Reshaping a nanobody against a bacterial HEPN domain-containing protein

The starting design is a nanobody modelled against a mostly helical surface of a bacterial HEPN domain-containing protein. All structures and binding changes here are computational predictions rather than observations.

Target: MPMEMTLYEAFLCDPDTRLIRPAQDDTPSIDFKFDGGWRECRIWEGYFDASLILIRKALEEEPRGHNLIFPALFNLRHALEVALKWHIGHAGGVVPKHVGHNLDILISALRQTAYDLDDETTYISDSMLNCISELSLIDPRSVTFRYSTEANGSPIRISPQRWDLLRLYFMVDTLSLWFDGLSDQIDRTWLEQ

Starting nanobody, numbered sequentially rather than by an antibody scheme: QVKLQESGGGLVQPGESLTLSCAVSVRDAIIEPLGWYRQAPGKQREMVASIFSRGFTYYLDSVKGRFTVSRDNTKNTVKLQMNSLKPEDTAIYYCNAYLIIQLILREYWGQGTQVTVSS

The two are predicted to dock like this:
């Protein structure tokens, strides 16, 4: 009796199988036509939102949800990097060359750019920037939450060992709202000039 | 000036319900989160319920299932529906808000409202 492939087996064996199919009318779709500043805002806002969704899920599904904290913290780290870069440019500054993943270089550049725009600025919050710098100390090269070991095979250690998840949710939510307010305040400052 | 105005406290019998309300008087501020704390005589103040603008709510374990926090962002009002009240719920209840005003985060407290559940 000849064996027929299941539809699943035929799908897996087809070398022309594609991940991406262009959307047809009336299908659920995402349109990547978001260009310029709009797309950049969507990117860092999206990484903040993803981080918050994952932390909330971890809080709601303890302890099964705790594995979600690593991708939550990875998304947070990336949200901060992209948000800092975007706001530097939005305020009329230039992201330093050779910055790599160094959040402290970006923090310094944002401070300077904001003061260059308005030397009496009150909208650069030392407390928010210190929170970002705190995370930079824990994850200086953007690898701590992506991997379980260092390149030499040693386990990556995270200090402190235990984190308050409700506090983390509050602080990530506050950082997200702070960046939203910062972009609005930069807009207002440009309009007044 | 920021003002937190609580209302709805009182004296009730065990098993009865109360609704606390708090209105936050502020313009051009982001309010996040809003919540309720309580302090019984001789005890430390403890968080009872918090609600974030994204709809996330968090409760003290001993009130979970009996208390419901909600907010109205157009009126800057938070409410605490307290059902199945017990004598151990007797406390002064404080409205608490974190506000971002001109990108500065500050914590604010109401004056408190007494809730008494007779034994």
């Amino acid at each position: 009796m000849p064996m027929e492939m299941t539809l699943y087996e035929a799908f897996l064996c087809d070398p022309d199988t594609r991940l991406i199919r262009p959307a047809q009318d009336d299908t659920p779709s995402i349109d990547f036509k978001f260009d310029g500043g709009w797309r950049e805002c969507r990117i860092w806002e999206g990484y903040f939102d993803a981080s918050l969704i994952l932390i909330r899920k971890a809080l709601e599904e303890e302890p099964r949800g705790h594995n979600l904290i690593f991708p939550a913290l990875f998304n947070l780290r990336h949200a901060l990097e992209v948000a800092l870069k975007w706001h530097i440019g939005h305020a009329g500054g230039v992201v330093p060359k050779h910055v790599g993943h160094n959040l402290d270089i970006l923090i310094s550049a944002l401070r300077q750019t904001a003061y260059d725009l308005d030397d009496e600025t009150t909208y650069i919050s030392d407390s928010m920037l210190n929170c970002i710098s705190e995370l930079s100390l824990i994850d200086p090269r953007s690898v701590t939450f992506r991997y379980s070991t260092e390149a030499n095979g040693s386990p990556i250690r995270i200090s402190p060992q235990r984190w308050d998840l409700l506090r983390l949710y509050f602080m990530v939510d506050t950082l997200s709202l702070w960046f939203d307010g910062l972009s609005d305040q930069i807009d207002r400052t440009w309009l007044e000039q | 000036q920021v003002k937190l105005q609580e209302s709805g406290g009182g004296l009730v019998q065990p098993g009865e319900s109360l609704t606390l309300s708090c209105a936050v008087s502020v313009r051009d501020a982001i309010i996040e989160p809003l919540g309720w704390y309580r302090q019984a005589p001789g005890k430390q103040r403890e968080m009872v319920a918090s609600i974030f603008s994204r709809g996330f709510t968090y409760y003290l374990d001993s009130v979970k299932g009996r208390f419901t926090v909600s907010r109205d962002n157009t009126k800057n009002t938070v409410k605490l529906q307290m059902n199945s009240l017990k004598p151990e719920d007797t406390a002064i209840y404080y409205c608490n808000a974190y506000l971002i005003i001109q990108l500065i985060l500050r914590e604010y407290w109401g004056q408190g409202t007494q809730v008494t559940v007779s034994s």

All three binding loops take part. In CDR1, Ile30 and Glu32 touch the target's Leu177, Glu32 also lies near its Asp173, and Pro33 meets its Phe170. In CDR2, Arg54 forms salt bridges with the target's Asp49 and Asp173, while Phe52, Phe56 and Tyr58 cover a patch including Leu166 and Tyr169. In CDR3, Tyr98 and Leu105 meet the target's Phe170, and Leu103 lies against its Trp178.

What happens with the replacements Pro33 to Leu and Tyr58 to Ser? Predicted affinity rises. Leu33 keeps the contact with the target's Phe170, while the small serine only grazes its Leu166. Elsewhere, the binder's Ser53 gains a hydrogen bond to Asp173, Ile100 reaches Leu177, and Glu32 meets Phe170. Neither replacement can be credited alone, but together they give the new working design.

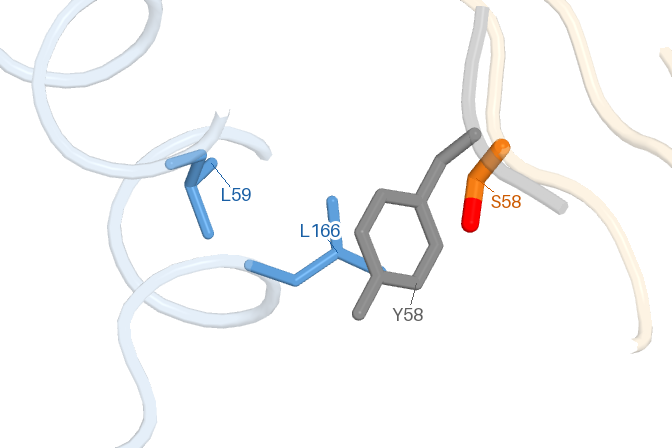
Tyr58 to Ser near the target's Leu59 and Leu166, with the old side chain gray, the new one orange and target residues blue, as in all close-ups. In every panel, a dashed line is a polar contact in that particular model; the discussion ignores those that don't recur across predictions.

How does Arg54 to Tyr fare? It is predicted to be highly damaging, and the variant has no reliable placement on the target. Arginine pairs with the target's Asp49 and Asp173 and rests against Leu52. A neutral tyrosine cannot form those salt bridges, which probably explains the loss.

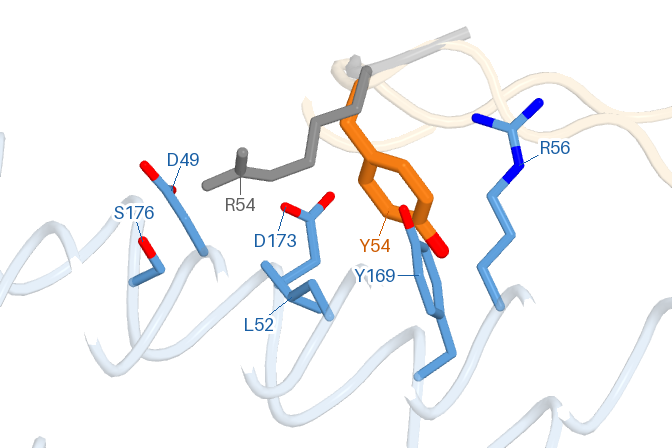
Arg54 to Tyr, overlaid on the earlier pose, near the target's Asp49, Leu52 and Asp173.

What about Glu32 to Thr? This is expected to help. Glutamate touches the target's Phe170, Thr174 and Leu177, but holds a negative charge beside Asp173. Threonine keeps just the Leu177 contact, and the binder's Ile100 now reaches Trp178. Relief of charge repulsion plausibly outweighs the lost contacts, and Thr32 joins the working design.

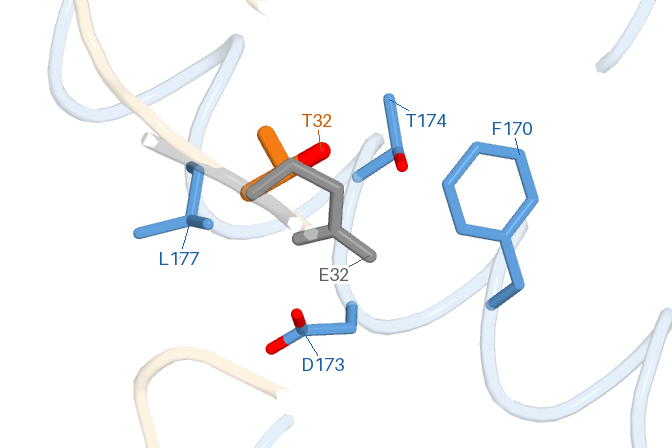
Glu32 to Thr beside the target's Phe170, Asp173, Thr174 and Leu177.

What follows from Thr32 to Val, Phe52 to Leu and Tyr98 to Leu together? Predicted affinity falls sharply. Val32 still meets the target's Leu177 and Leu98 its Phe170, but Leu52 gives up Leu166 and Asp173, and the binder's Leu105 loses Phe170. Removing two aromatic rings may loosen the fit around Phe170, though no replacement is isolated.

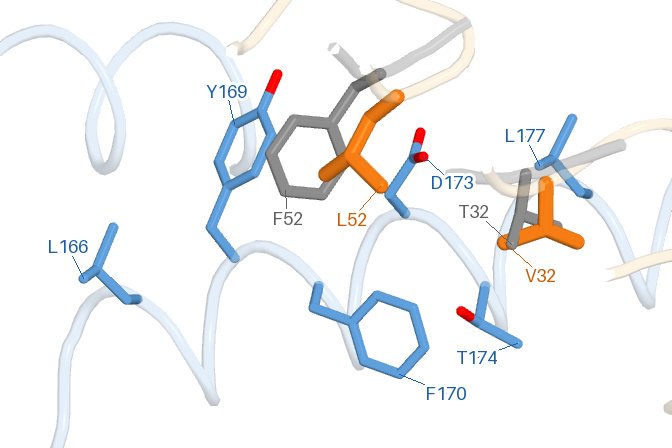
Phe52 to Leu and Thr32 to Val with the target's Leu166, Tyr169, Phe170 and Leu177.

And Leu103 to Trp? It is expected to hurt badly. Leucine, in CDR3, nestles among the target's Trp178, Gly181, Leu182 and Gln185, with a backbone hydrogen bond to Trp178. Tryptophan loses Leu182 but adds Tyr123 and a backbone bond to Ser125. Its broad ring may fit poorly, although the contacts do not explain so large a drop.

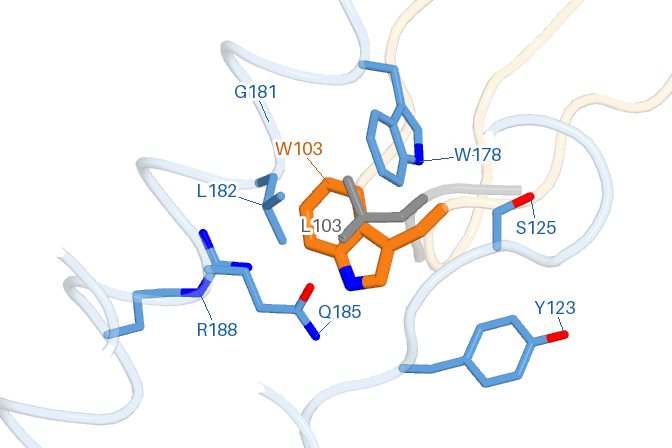
Leu103 to Trp among the target's Tyr123, Ser125, Trp178 and Leu182.

What does Thr32 to Tyr do? The predicted damage is severe, with no dependable bound arrangement. Threonine makes a compact contact with the target's Leu177, and a large, rigid ring may not fit between CDR1 and that helix.

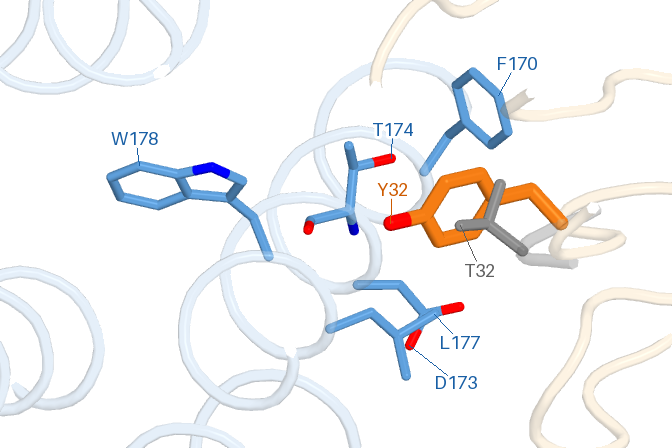
Thr32 to Tyr near the target's Asp173, Thr174 and Leu177.

How do Phe52 to Leu, Tyr98 to Val and Leu103 to Ile work together? Predicted affinity falls steeply, and the model cannot settle the complex. Both rings on the target's Phe170 are removed, and the side chain against its Trp178 now branches nearer the backbone. All remain hydrophobic, so shape seems to matter, though the blame cannot be divided.

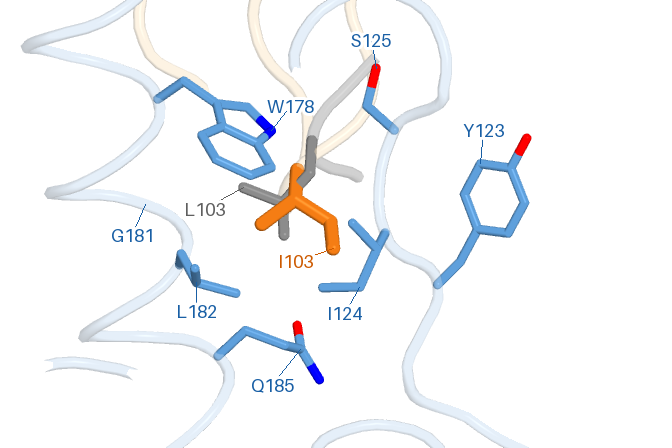
Leu103 to Ile near the target's Trp178, Gly181 and Leu182.

What comes of Gly55 to Tyr with Leu105 to Val? The pair is predicted to be very damaging and leaves the binding position uncertain. Gly55 only brushes the target's Arg56, while Leu105 lies across its Met128, Phe170 and Thr174. Valine may be too short for that span, or tyrosine may disturb CDR2, where glycine allows unusual backbone angles.

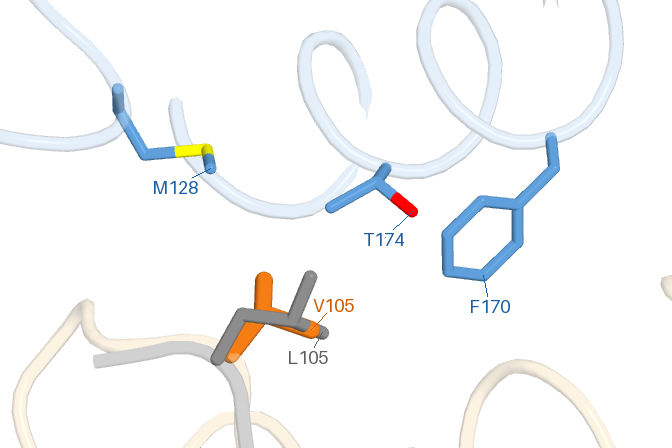
Leu105 to Val, overlaid on the earlier pose, with the target's Met128, Phe170 and Thr174.

What is the effect of Ile100 to Asp? It is expected to hurt greatly, and no trustworthy complex emerges. Isoleucine in CDR3 covers the target's Leu177 and Trp178. Aspartate would bring a charge to these nonpolar side chains, probably shedding its water for little in return.

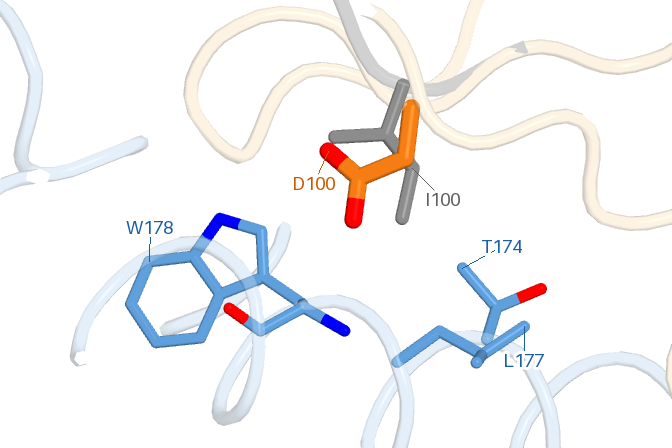
Ile100 to Asp, overlaid on the earlier pose, beside the target's Leu177 and Trp178.

And Phe52 to Tyr? This is predicted to be tolerated, with about the same affinity. The ring still meets the target's Tyr169, Phe170 and Asp173, while the Leu166 contact passes to the binder's Phe56. The added hydroxyl brings no evident benefit, and the working design keeps Phe52.

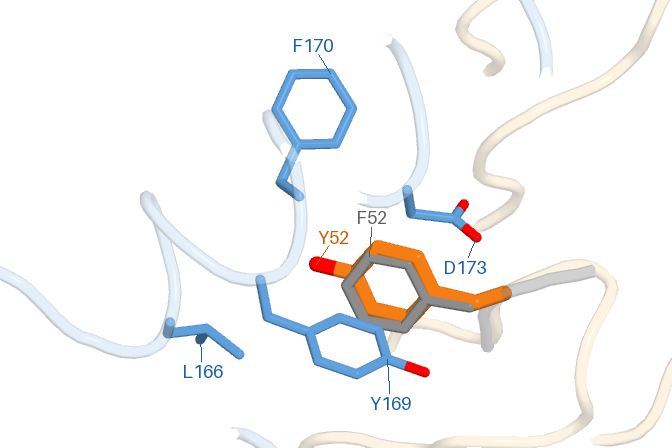
Phe52 to Tyr with the target's Leu166, Tyr169, Phe170 and Asp173.

What happens with Leu33 to Arg and Tyr98 to Lys? Predicted affinity plunges, and the nanobody's placement becomes doubtful. Both original side chains rest on the target's Phe170. Two positive charges crowded around that nonpolar ring are a likely cause, though either might suffice.

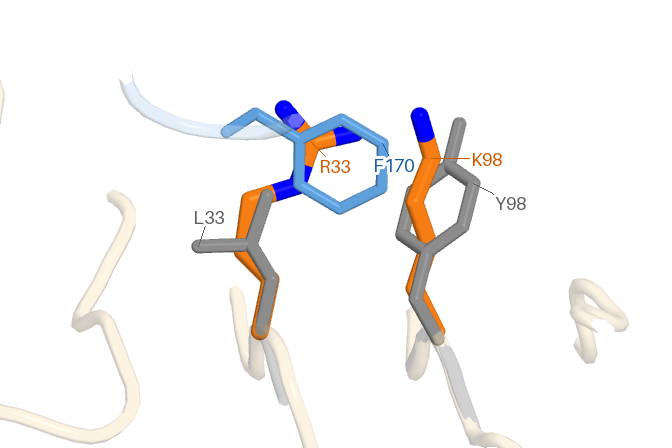
Leu33 to Arg and Tyr98 to Lys, overlaid on the earlier pose, around the target's Phe170.

How about Gly55 to Trp with Leu105 to Tyr? These are expected to hurt severely, again without a reliable complex. Large rings replace both the glycine near the target's Arg56 and the leucine on its Met128, Phe170 and Thr174. Crowding is plausible, but both variants at these positions also remove the glycine, so neither isolates Leu105.

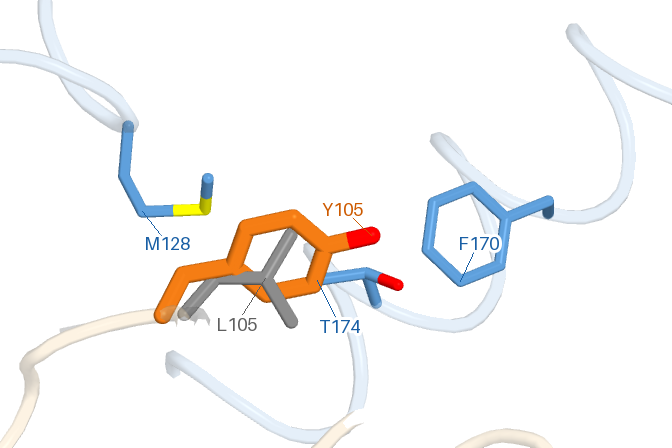
Leu105 to Tyr, overlaid on the earlier pose, with the target's Met128, Phe170 and Thr174.

What do Thr32 to His and Leu103 to Val bring? Predicted affinity falls a long way. Histidine adds contacts with the target's Phe170 and Asp173 and hydrogen bonds to its Thr174. Valine gains Tyr123 but loses Leu182, Gln185 and the backbone bond to Trp178. The binder's Arg54 also loses a hydrogen bond to Ser176, and Ile100 leaves Trp178. The gains apparently cannot offset these losses.

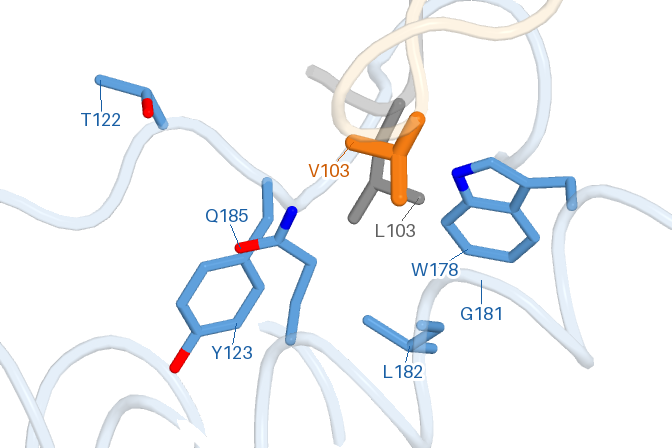
Leu103 to Val near the target's Tyr123, Trp178, Leu182 and Gln185.

What follows from Leu33 to Ala, Ser58 to Tyr and Tyr98 to Phe? The combination is predicted to be advantageous and becomes the working design. Positions 33 and 98 still touch the target's Phe170, and position 58 its Leu166, so the contacts do not explain the gain. The restored Tyr58 may cover Leu166 better, or Ala33 and Phe98 may fit more snugly together.

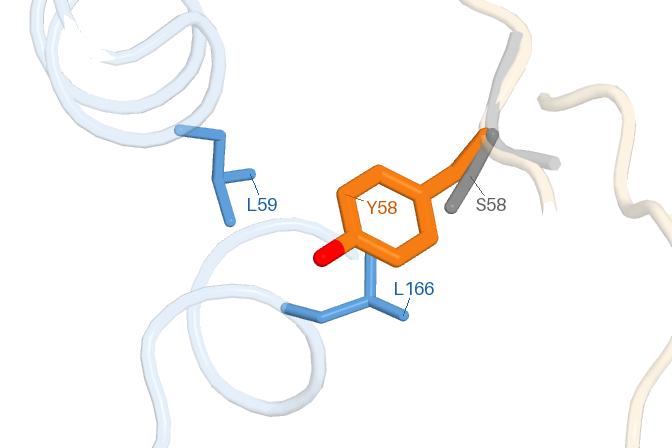
Ser58 to Tyr near the target's Leu59 and Leu166.

How do Ile30 to Leu, Phe56 to Val and Leu103 to Asn fare? They are predicted to be strongly damaging. Leu30 scarcely reaches the target's Leu177, and Val56 loses its Leu59 and Glu60. Asn103 hydrogen bonds to the backbone of the target's Tyr123 but puts a polar amide against Trp178 and Leu182. Thinner hydrophobic contact across all three loops may be responsible.

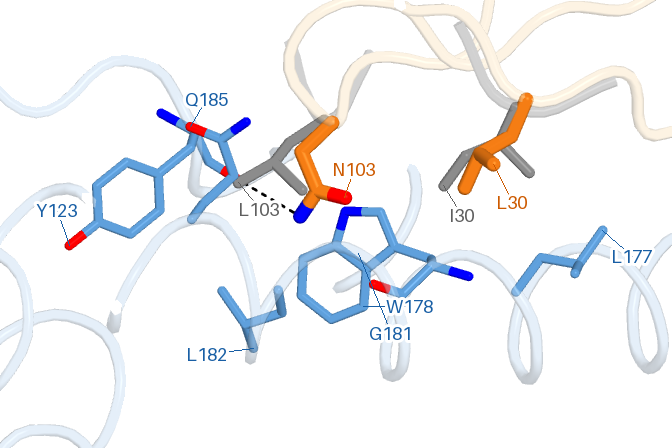
Leu103 to Asn and Ile30 to Leu with the target's Tyr123, Leu177, Trp178 and Leu182.

What about Ile100 to Thr with Leu103 to Arg? Predicted affinity falls heavily. Thr100 makes no lasting contact, letting go of the target's Leu177 and Trp178. Arg103 touches its Tyr123 and hydrogen bonds to Gln185, but leaves Trp178, Gly181 and Leu182. These polar side chains seem to release much of CDR3's hydrophobic hold.

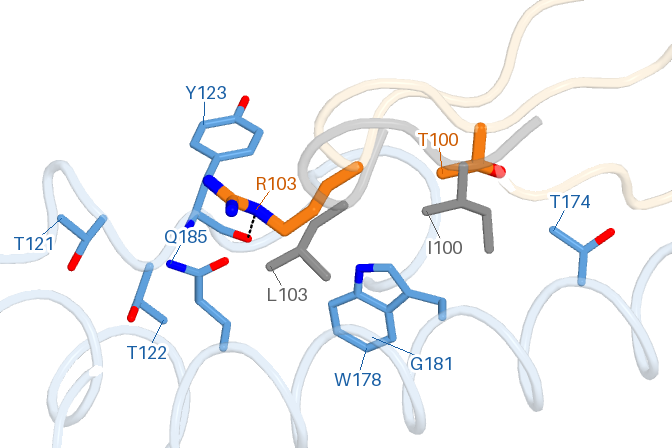
Leu103 to Arg and Ile100 to Thr near the target's Tyr123, Trp178 and Gln185.

And Tyr58 to Arg with Leu103 to Gly? This is expected to hurt, though less severely. Arg58 still touches the target's Leu166. Gly103 gives up leucine's side-chain contacts, but keeps the backbone bond to Trp178 and adds one to Ser125. An ill-fitting side chain here may cost more than none, though the accompanying replacement clouds the comparison.

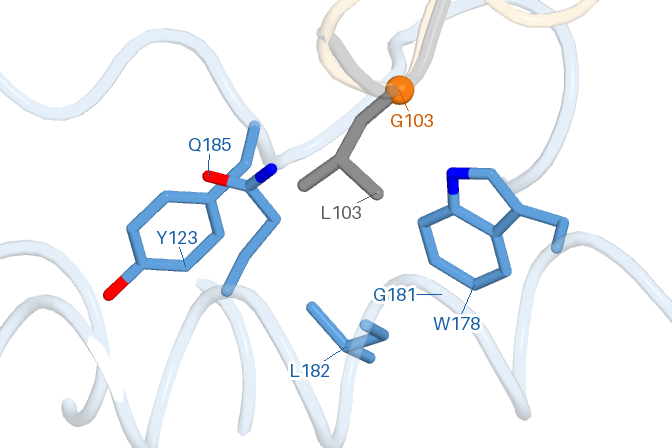
Leu103 to Gly near the target's Trp178, Gly181 and Leu182.

The best design overall carries Glu32 to Thr, Pro33 to Ala and Tyr98 to Phe, with Tyr58 restored. Its modelled interface is confident, and its predicted affinity is far above the start's.

Final nanobody: QVKLQESGGGLVQPGESLTLSCAVSVRDAIITALGWYRQAPGKQREMVASIFSRGFTYYLDSVKGRFTVSRDNTKNTVKLQMNSLKPEDTAIYYCNAFLIIQLILREYWGQGTQVTVSS

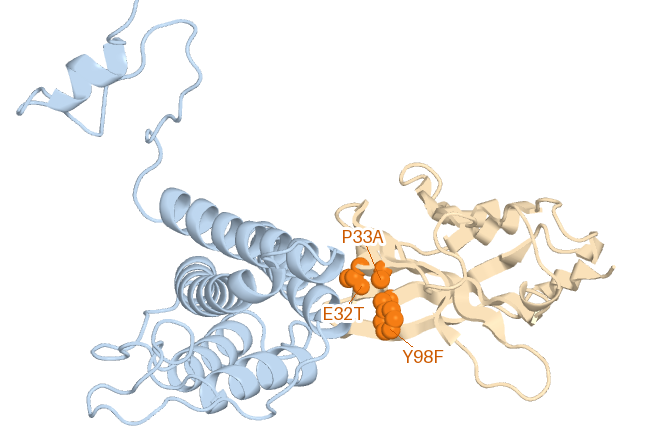
The final complex, target pale blue and binder pale orange, with side chains that differ from the start as orange spheres.

The predictions favor a well-fitted hydrophobic surface alongside a charged anchor. Arg54 supplies the positive charge for the target's Asp49 and Asp173, with Ser53 hydrogen bonding to Asp173. Around the target's Phe170, they favor an aromatic ring at binder position 52, with Ala33, Phe98 and Leu105, although these three are tested only in combinations. Phe56 and Tyr58 extend the cover toward Tyr169 and Leu166. The target's Leu177 and Trp178 suit the aliphatic Ile30, Ile100 and Leu103, with a small, neutral residue such as threonine at position 32.

The predictions argue against an acid or a bulky ring at binder position 32, charges against the hydrophobic patches, and replacing Leu103, and they suggest caution with large rings at Gly55. Extra hydrogen bonds bring no predicted gain in the variants that disturb the hydrophobic fit.